Student: The target is the archaeal UPF0235 protein ENN11_01665, and the starting design is a 75-residue minibinder.

Target sequence: MYSKAISETGDGVLIDVMVVPNSKETAMEWDPWRSRVRVKVRARPAKGKANEEVVEVFSSVGPSRIIRGHRSREKTVLIEASPDEVTSFLASYLQKS

Starting design: HNELSELERIFIRFIRDARQEIRNAERLLEQVLASGEASAEEIQDIIDHLEDAKQNLRDLYEENPELGRWVEENQ

Structure prediction before any mutation:
Amino acid sequence: MYSKAISETGDGVLIDVMVVPNSKETAMEWDPWRSRVRVKVRARPAKGKANEEVVEVFSSVGPSRIIRGHRSREKTVLIEASPDEVTSFLASYLQKS
Amino acid sequence: HNELSELERIFIRFIRDARQEIRNAERLLEQVLASGEASAEEIQDIIDHLEDAKQNLRDLYEENPELGRWVEENQ
């Protein structure tokens, strides 16, 4: 399911996301149409604040940065962690509903 | 300068993917508008995706125009 959003690289794992700003809570959902993890963040969509929050969310797994989509809701995050660590992180988020 | 780093290869892949996503979304939009069967919400979702993909492509070309030209020459 969300494995379609995940790719391995030599530097870590890429995860394709769709960012939803102005949310009441931090949450994740699967978007099957886009094949992306929908990441809800509290930040407003202005001046990189949503980007900072997205990076912060994934930084709990490993050093993270956005490498595609800085000005788009459809982004790719590079996470310096193993695929198993990223998969476990996503499962914990998606299981908490 | 003919050897590309892994990140440069990923960057080129992103350009090619965004171009393909734009073509696919434009084709899909044309099909659903012609059929008249899609809801307004479904049409808007396609439009939103198309605009996101176009923005990503613009950003990729702005960040590294030399690699963008390479992709166009080696399509």

How does the binder sit?

Tutor: All the structures and outcomes we discuss are a model's predictions, plausible but never measured. On the binder's first helix, E6 meets target T9 and G10, I10 rests against target T9 and L14, and F14 lies across target I67, R68 and T76. On the second helix, I46 and H49 touch target W33, while H49 and N56 hydrogen-bond to target E74. Binder D48 and D52 form salt bridges with target R73, and binder D59 and E62 with target R71.

Student: Let's call the best design so far the parent. Would I miss a better binder by skipping E6M+D48T?

Tutor: No, predicted binding declines sharply, and the variant has no reliable pose. Methionine cannot match binder E6's hydrogen bond to the target G10 backbone, and threonine cannot form binder D48's salt bridge with target R73. Either loss could be responsible.

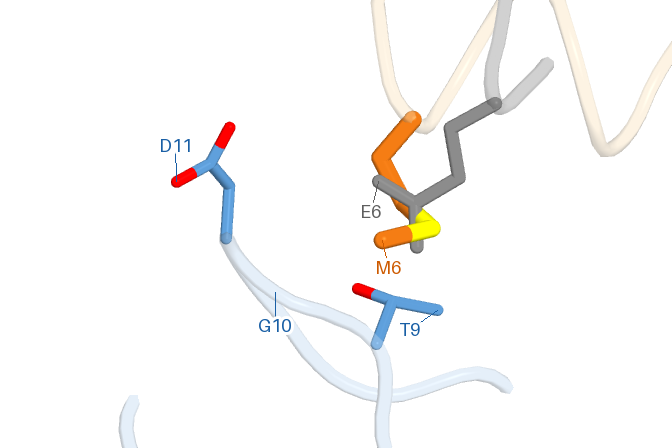
E6M is shown near target T9, G10 and D11, with the old side chain gray, the new one orange and target residues blue. Here and below, any dashes link polar atoms that lie close in one sampled model; a bond that most other predictions lack is treated as absent in the text.

Student: Could you tell me whether H49Y+N56L improves affinity?

Tutor: No, predicted affinity drops steeply, and the binder's placement becomes uncertain. Tyrosine may be too large where binder H49 meets target W33 and E74. Leucine lacks the amide suited to binder N56's hydrogen bonds with target S72 and the E74 backbone.

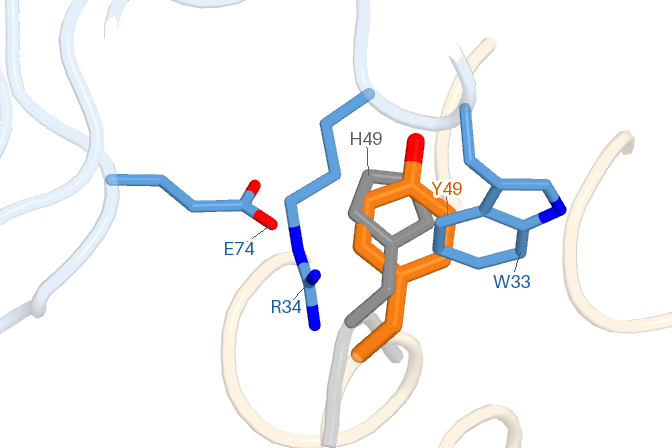
H49Y is overlaid on the parent's pose beside target W33, R34 and E74.

Student: Is L60G bad news for binding?

Tutor: No, good news: predicted binding rises greatly, and this becomes the parent. Binder L60, on the second helix, only grazes target R68, and glycine makes no lasting contact. Elsewhere, binder F14 gains a backbone hydrogen bond to target R68, and binder D45 gains hydrogen bonds to target W33 and R34. Binder D59 keeps only its salt bridge with target R71, and binder E6 no longer sits near the like charge of target D11. Glycine usually destabilizes helices, but removing bulk here may let the binder settle better.

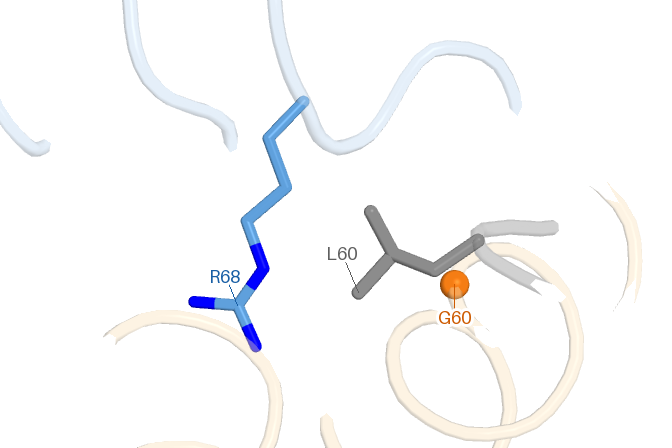
L60G is shown beside target R68.

Student: What does H49K do to affinity?

Tutor: It lowers predicted affinity greatly, leaving no dependable pose. Binder H49 now fits against target W33, R34 and E74. Lysine could in principle pair with that glutamate, so the site probably needs histidine's ring and hydrogen-bond geometry more than a positive charge.

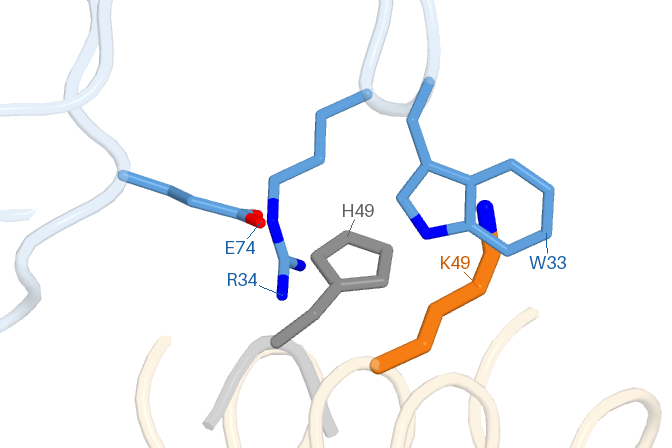
H49K is shown with target W33, R34 and E74.

Student: Will E21S let the binder engage more strongly?

Tutor: No, far less strongly in the model, with no settled placement. Binder E21, on the first helix, lies near target E74, so serine ought to relieve repulsion. The contacts don't explain this result.

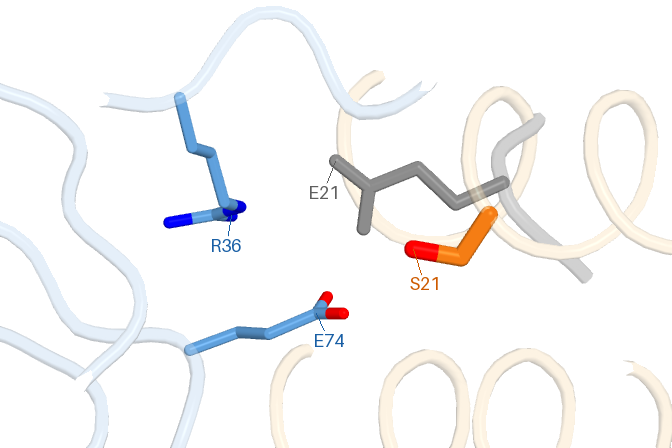
E21S is overlaid on the parent's pose near target R36 and E74.

Student: Is F14Q+N56V an upgrade over the parent?

Tutor: No, it's a large predicted downgrade, without a trustworthy pose. Glutamine removes the ring covering target I67, R68 and T76, while valine removes the amide facing target S72 and E74. Their effects can't be separated here.

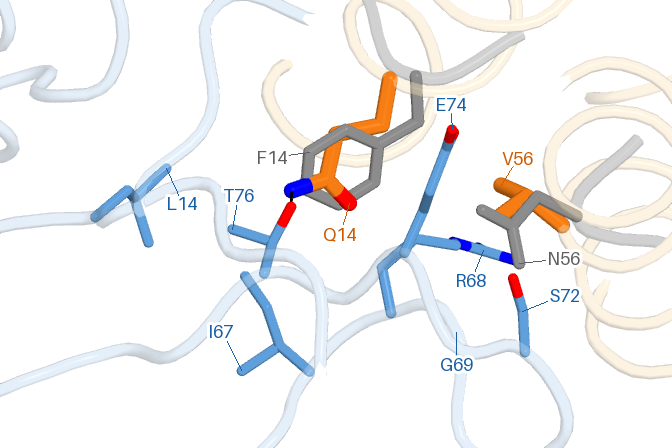
F14Q+N56V is shown with target I67, R68, S72, E74 and T76.

Student: I'm tempted to drop A53Y+Q55W. Would I miss a better binder?

Tutor: No, drop it; expected binding falls sharply and no clear pose emerges. On the binder's second helix, A53 just brushes target E74, and Q55 lies against target R71 and S72. Two large rings may crowd this stretch.

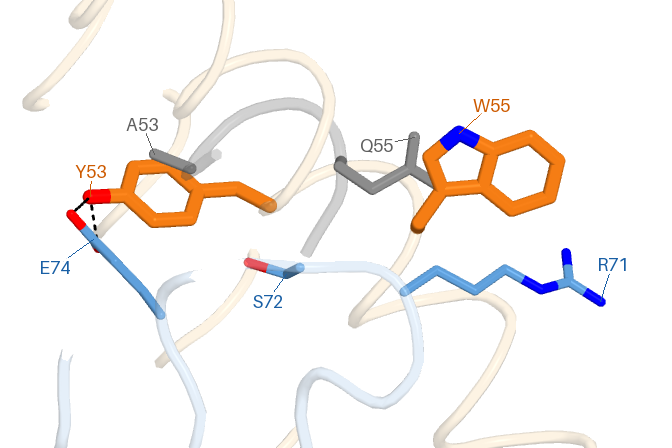
A53Y+Q55W is shown with target R71, S72 and E74.

Student: Does A53V alone improve affinity?

Tutor: No, computed affinity drops a long way. Valine touches target R73, but the binder shifts, losing F14's backbone hydrogen bond to target R68 and D45's contacts with target W33. This suggests binder position 53 needs to stay small.

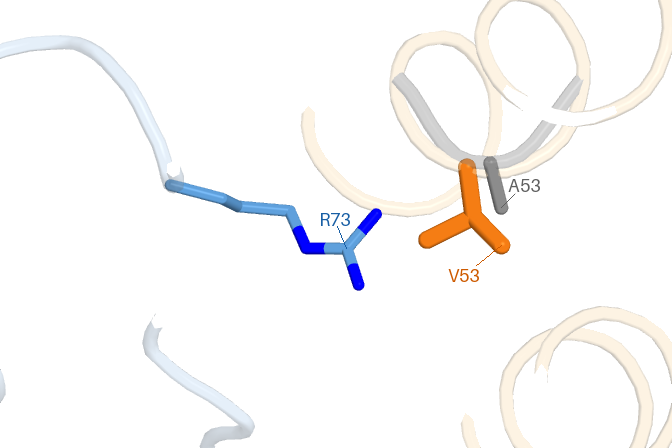
A53V is shown in an overlay beside target R73.

Student: Is F14R+I46L bad news?

Tutor: Yes, predicted binding suffers badly, and the pose is unresolved. Arginine would replace a hydrophobic ring with a positive charge beside target R68. Leucine reshapes the side chain resting on target W33, which could also contribute.

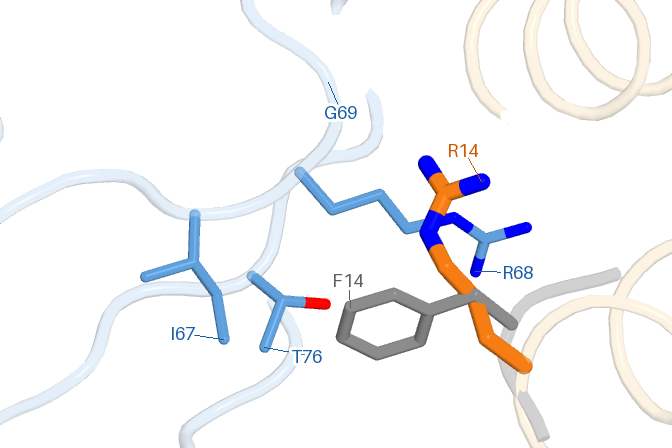
F14R is overlaid on the parent's pose near target I67, R68 and T76.

Student: Tell me what D59L does to affinity.

Tutor: It lowers modelled affinity severely, and the binder finds no convincing position. Leucine cannot replace binder D59's salt bridge with target R71, so this loop probably wants an acidic or polar partner.

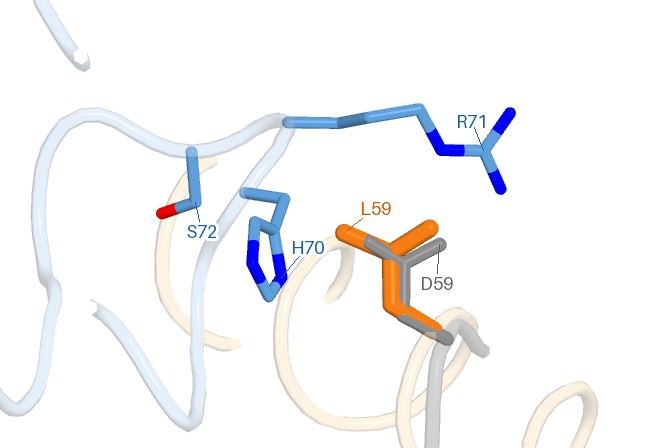
D59L is overlaid on the parent's pose beside target H70, R71 and S72.

Student: Will H49N+D52L make the binder hold on more strongly?

Tutor: No, it's predicted to hold far less strongly, in a different pose. In the parent, binder H49 hydrogen-bonds to target E74, while binder D52 hydrogen-bonds to target S72 and R73 and pairs with that arginine's charge. Now the asparagine lies against target P45, and the leucine merely touches target R73. The lost polar network probably helps align the helix.

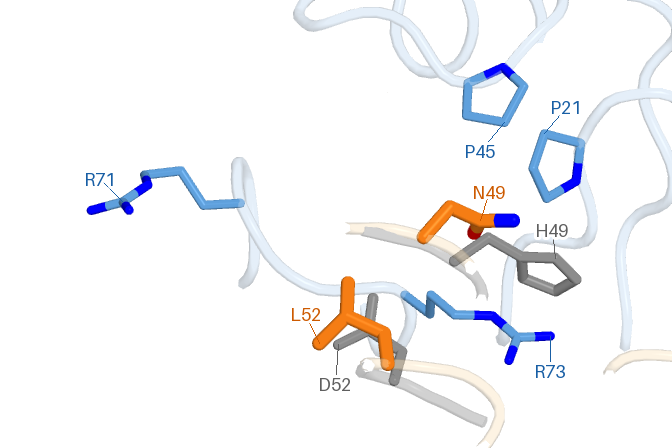
H49N+D52L is shown in an overlay with target P21, P45, R71 and R73.

Student: Would E8Q+Q55F be an upgrade?

Tutor: No, a major downgrade in predicted binding, with no reliable pose. Binder E8 has no regular target partner, whereas binder Q55 meets target R71 and S72. That makes phenylalanine the likelier cause, though the pair doesn't prove it.

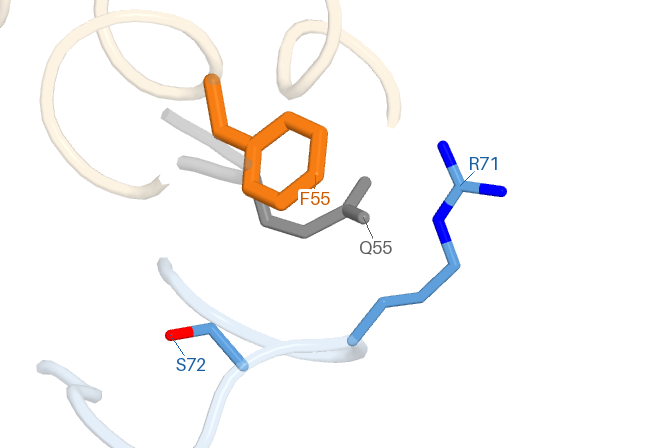
Q55F is overlaid on the parent's pose beside target R71 and S72.

Student: If I leave out E42Q+D59E, do I miss a better binder?

Tutor: Yes, keep it; it's predicted to bind better and becomes the parent. Binder position 42 has no lasting target contact before or after. Binder E59 trades aspartate's salt bridge with target R71 for packing against target G69 and H70, hydrogen-bonding to both backbones and the histidine side chain. Binder D45 loses its hydrogen bond to target W33. Glutamate's longer reach plausibly helps, but neither substitution is isolated.

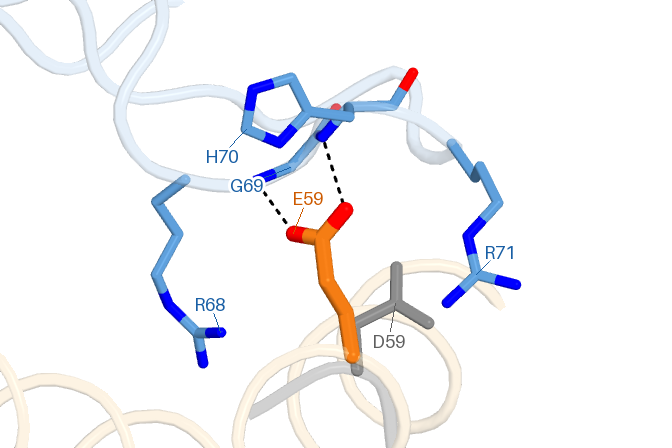
D59E is shown with target R68, G69, H70 and R71.

Student: Can you say whether F14L+E59D improves affinity?

Tutor: It doesn't; expected affinity plunges and the placement becomes unclear. Leucine offers less surface to target I67, R68 and T76, and aspartate may fall short of target G69 and H70. Earlier parents dock with binder D59, which casts suspicion on F14L without settling the matter.

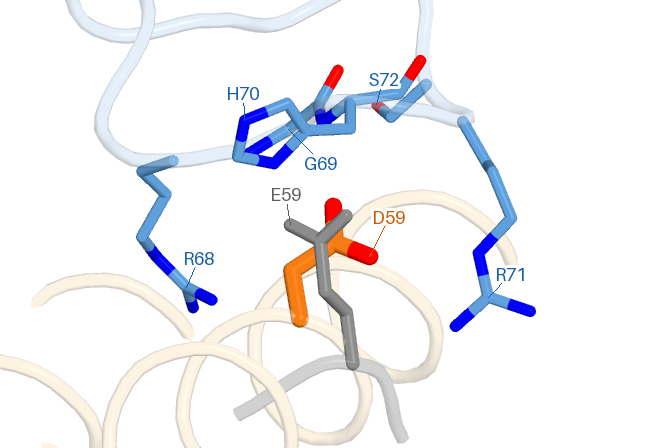
E59D is overlaid on the parent's pose near target G69, H70 and R71.

Student: Does Q55T+L57D spell trouble for binding?

Tutor: Yes, modelled binding suffers greatly, with no firm pose. Threonine shortens the side chain meeting target R71 and S72. Binder L57 hardly reaches target R68, so aspartate there might instead disturb the binder's own packing.

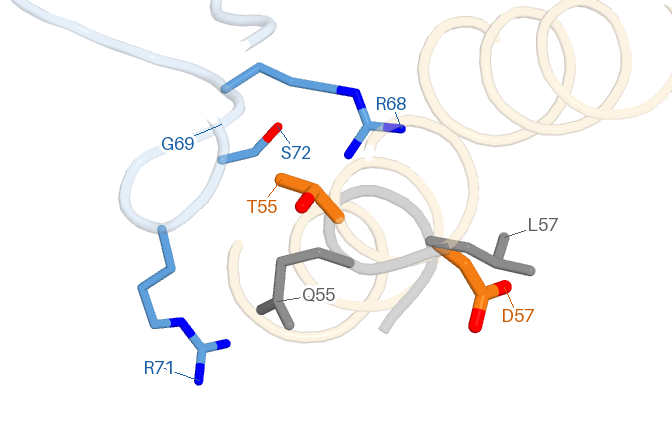
Q55T+L57D is overlaid on the parent's pose near target R68, G69, R71 and S72.

Student: What happens to affinity with I10L?

Tutor: Predicted affinity is about unchanged, so the parent stays. Leucine keeps the contact with target L14 but loses target T9, while binder D45 regains its hydrogen bond to target W33. This spot seems to accept either hydrophobic shape.

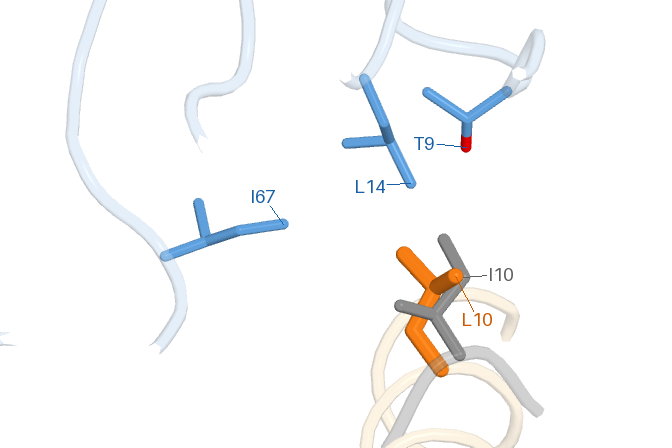
I10L is shown with target T9, L14 and I67.

Student: Will F14M+D45Y engage the target more strongly?

Tutor: No, much less strongly, according to the prediction. Methionine still touches target R68 and T76, but loses target I67 and the backbone hydrogen bond to R68. Tyrosine rests on target W33 and R34 and hydrogen-bonds to target D31 and R34, giving up aspartate's salt bridge to that arginine. Binder D52 gains one there, but binder I46 loses its packing against target W33, and binder H49 against target E74. The new contacts apparently don't repay the losses.

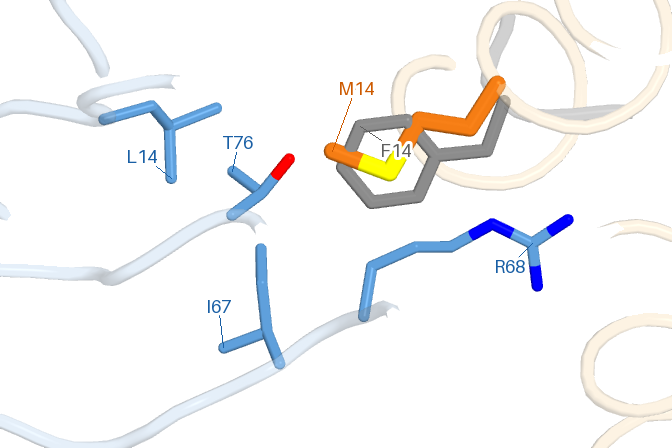
F14M is shown with target L14, I67, R68 and T76.

Student: Is L4F+W70Y an upgrade over the parent?

Tutor: Yes, it's a predicted upgrade, and it becomes the parent. Binder position 4 is in a loop and position 70 on the third helix, and neither steadily touches the target before or after. Contacts don't explain the gain, though an effect on the binder's fold is possible.

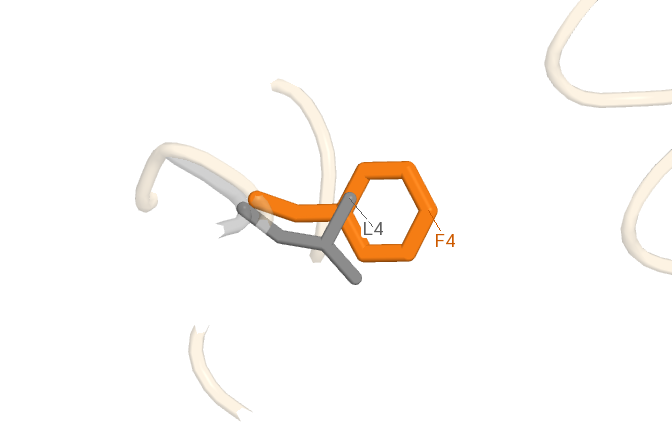
L4F is shown with no target residue close enough to draw.

Student: Would dropping Q55F+R58E cost me a better binder?

Tutor: No, computed binding declines steeply, and the pose is uncertain. Phenylalanine again replaces a polar side chain beside target R71 and S72. Binder R58 has no consistent target contact, but reversing its charge could matter too.

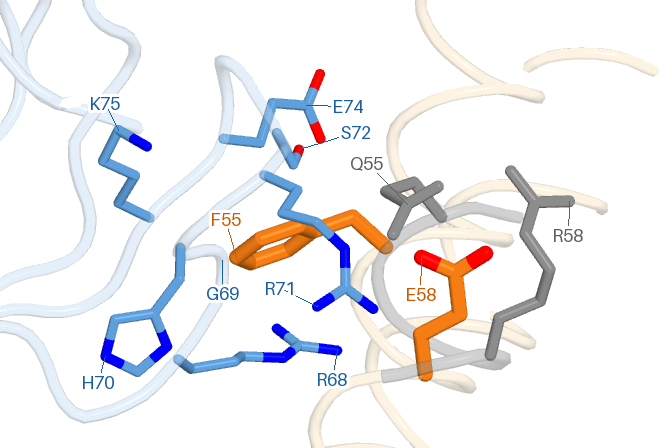
Q55F+R58E is overlaid on the parent's pose near target H70, R71 and S72.

Student: Which design comes out best overall?

Tutor: The one carrying L4F+E42Q+D59E+L60G+W70Y. It is predicted to bind far better than the start, with a confidently modelled interface.

Final design: HNEFSELERIFIRFIRDARQEIRNAERLLEQVLASGEASAEQIQDIIDHLEDAKQNLREGYEENPELGRYVEENQ

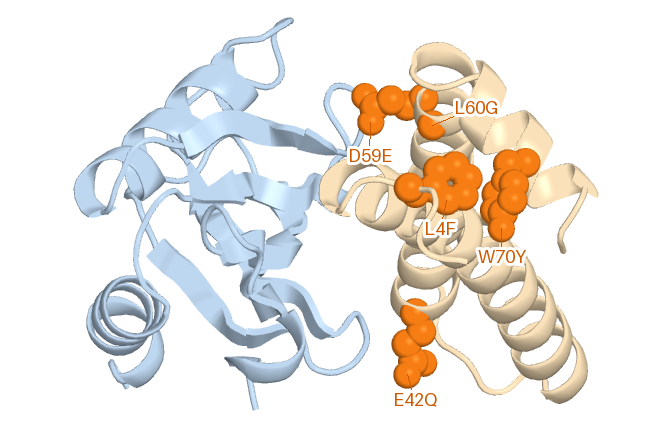
The final complex is shown with the target pale blue, the binder pale orange and side chains that differ from the start as orange spheres.

Student: So what does this target want from a binder?

Tutor: The predictions favor hydrophobic contacts from the binder's first helix: phenylalanine at 14 over target I67, R68 and T76, and isoleucine or leucine at 10 against target L14. On the second helix, they favor histidine at 49 between target W33 and E74, alanine at 53 and glycine at 60. Binder position 59 seems to need an acid, with glutamate reaching target G69 and H70 in the best design.

That design also meets target arginines with acids: binder D45 pairs with target R34, binder D48, E51 and D52 with target R73, and binder E62 with target R71. It keeps binder I46 on target W33, and the amides of binder Q55 and N56 beside target S72.

The predictions argue against swapping polar contacts for hydrophobic ones, enlarging binder A53, or replacing binder F14, H49 or Q55, although F14 and Q55 change only in paired substitutions. They also favor keeping binder E21 and the F4 and Y70 pair, for reasons the contacts don't reveal.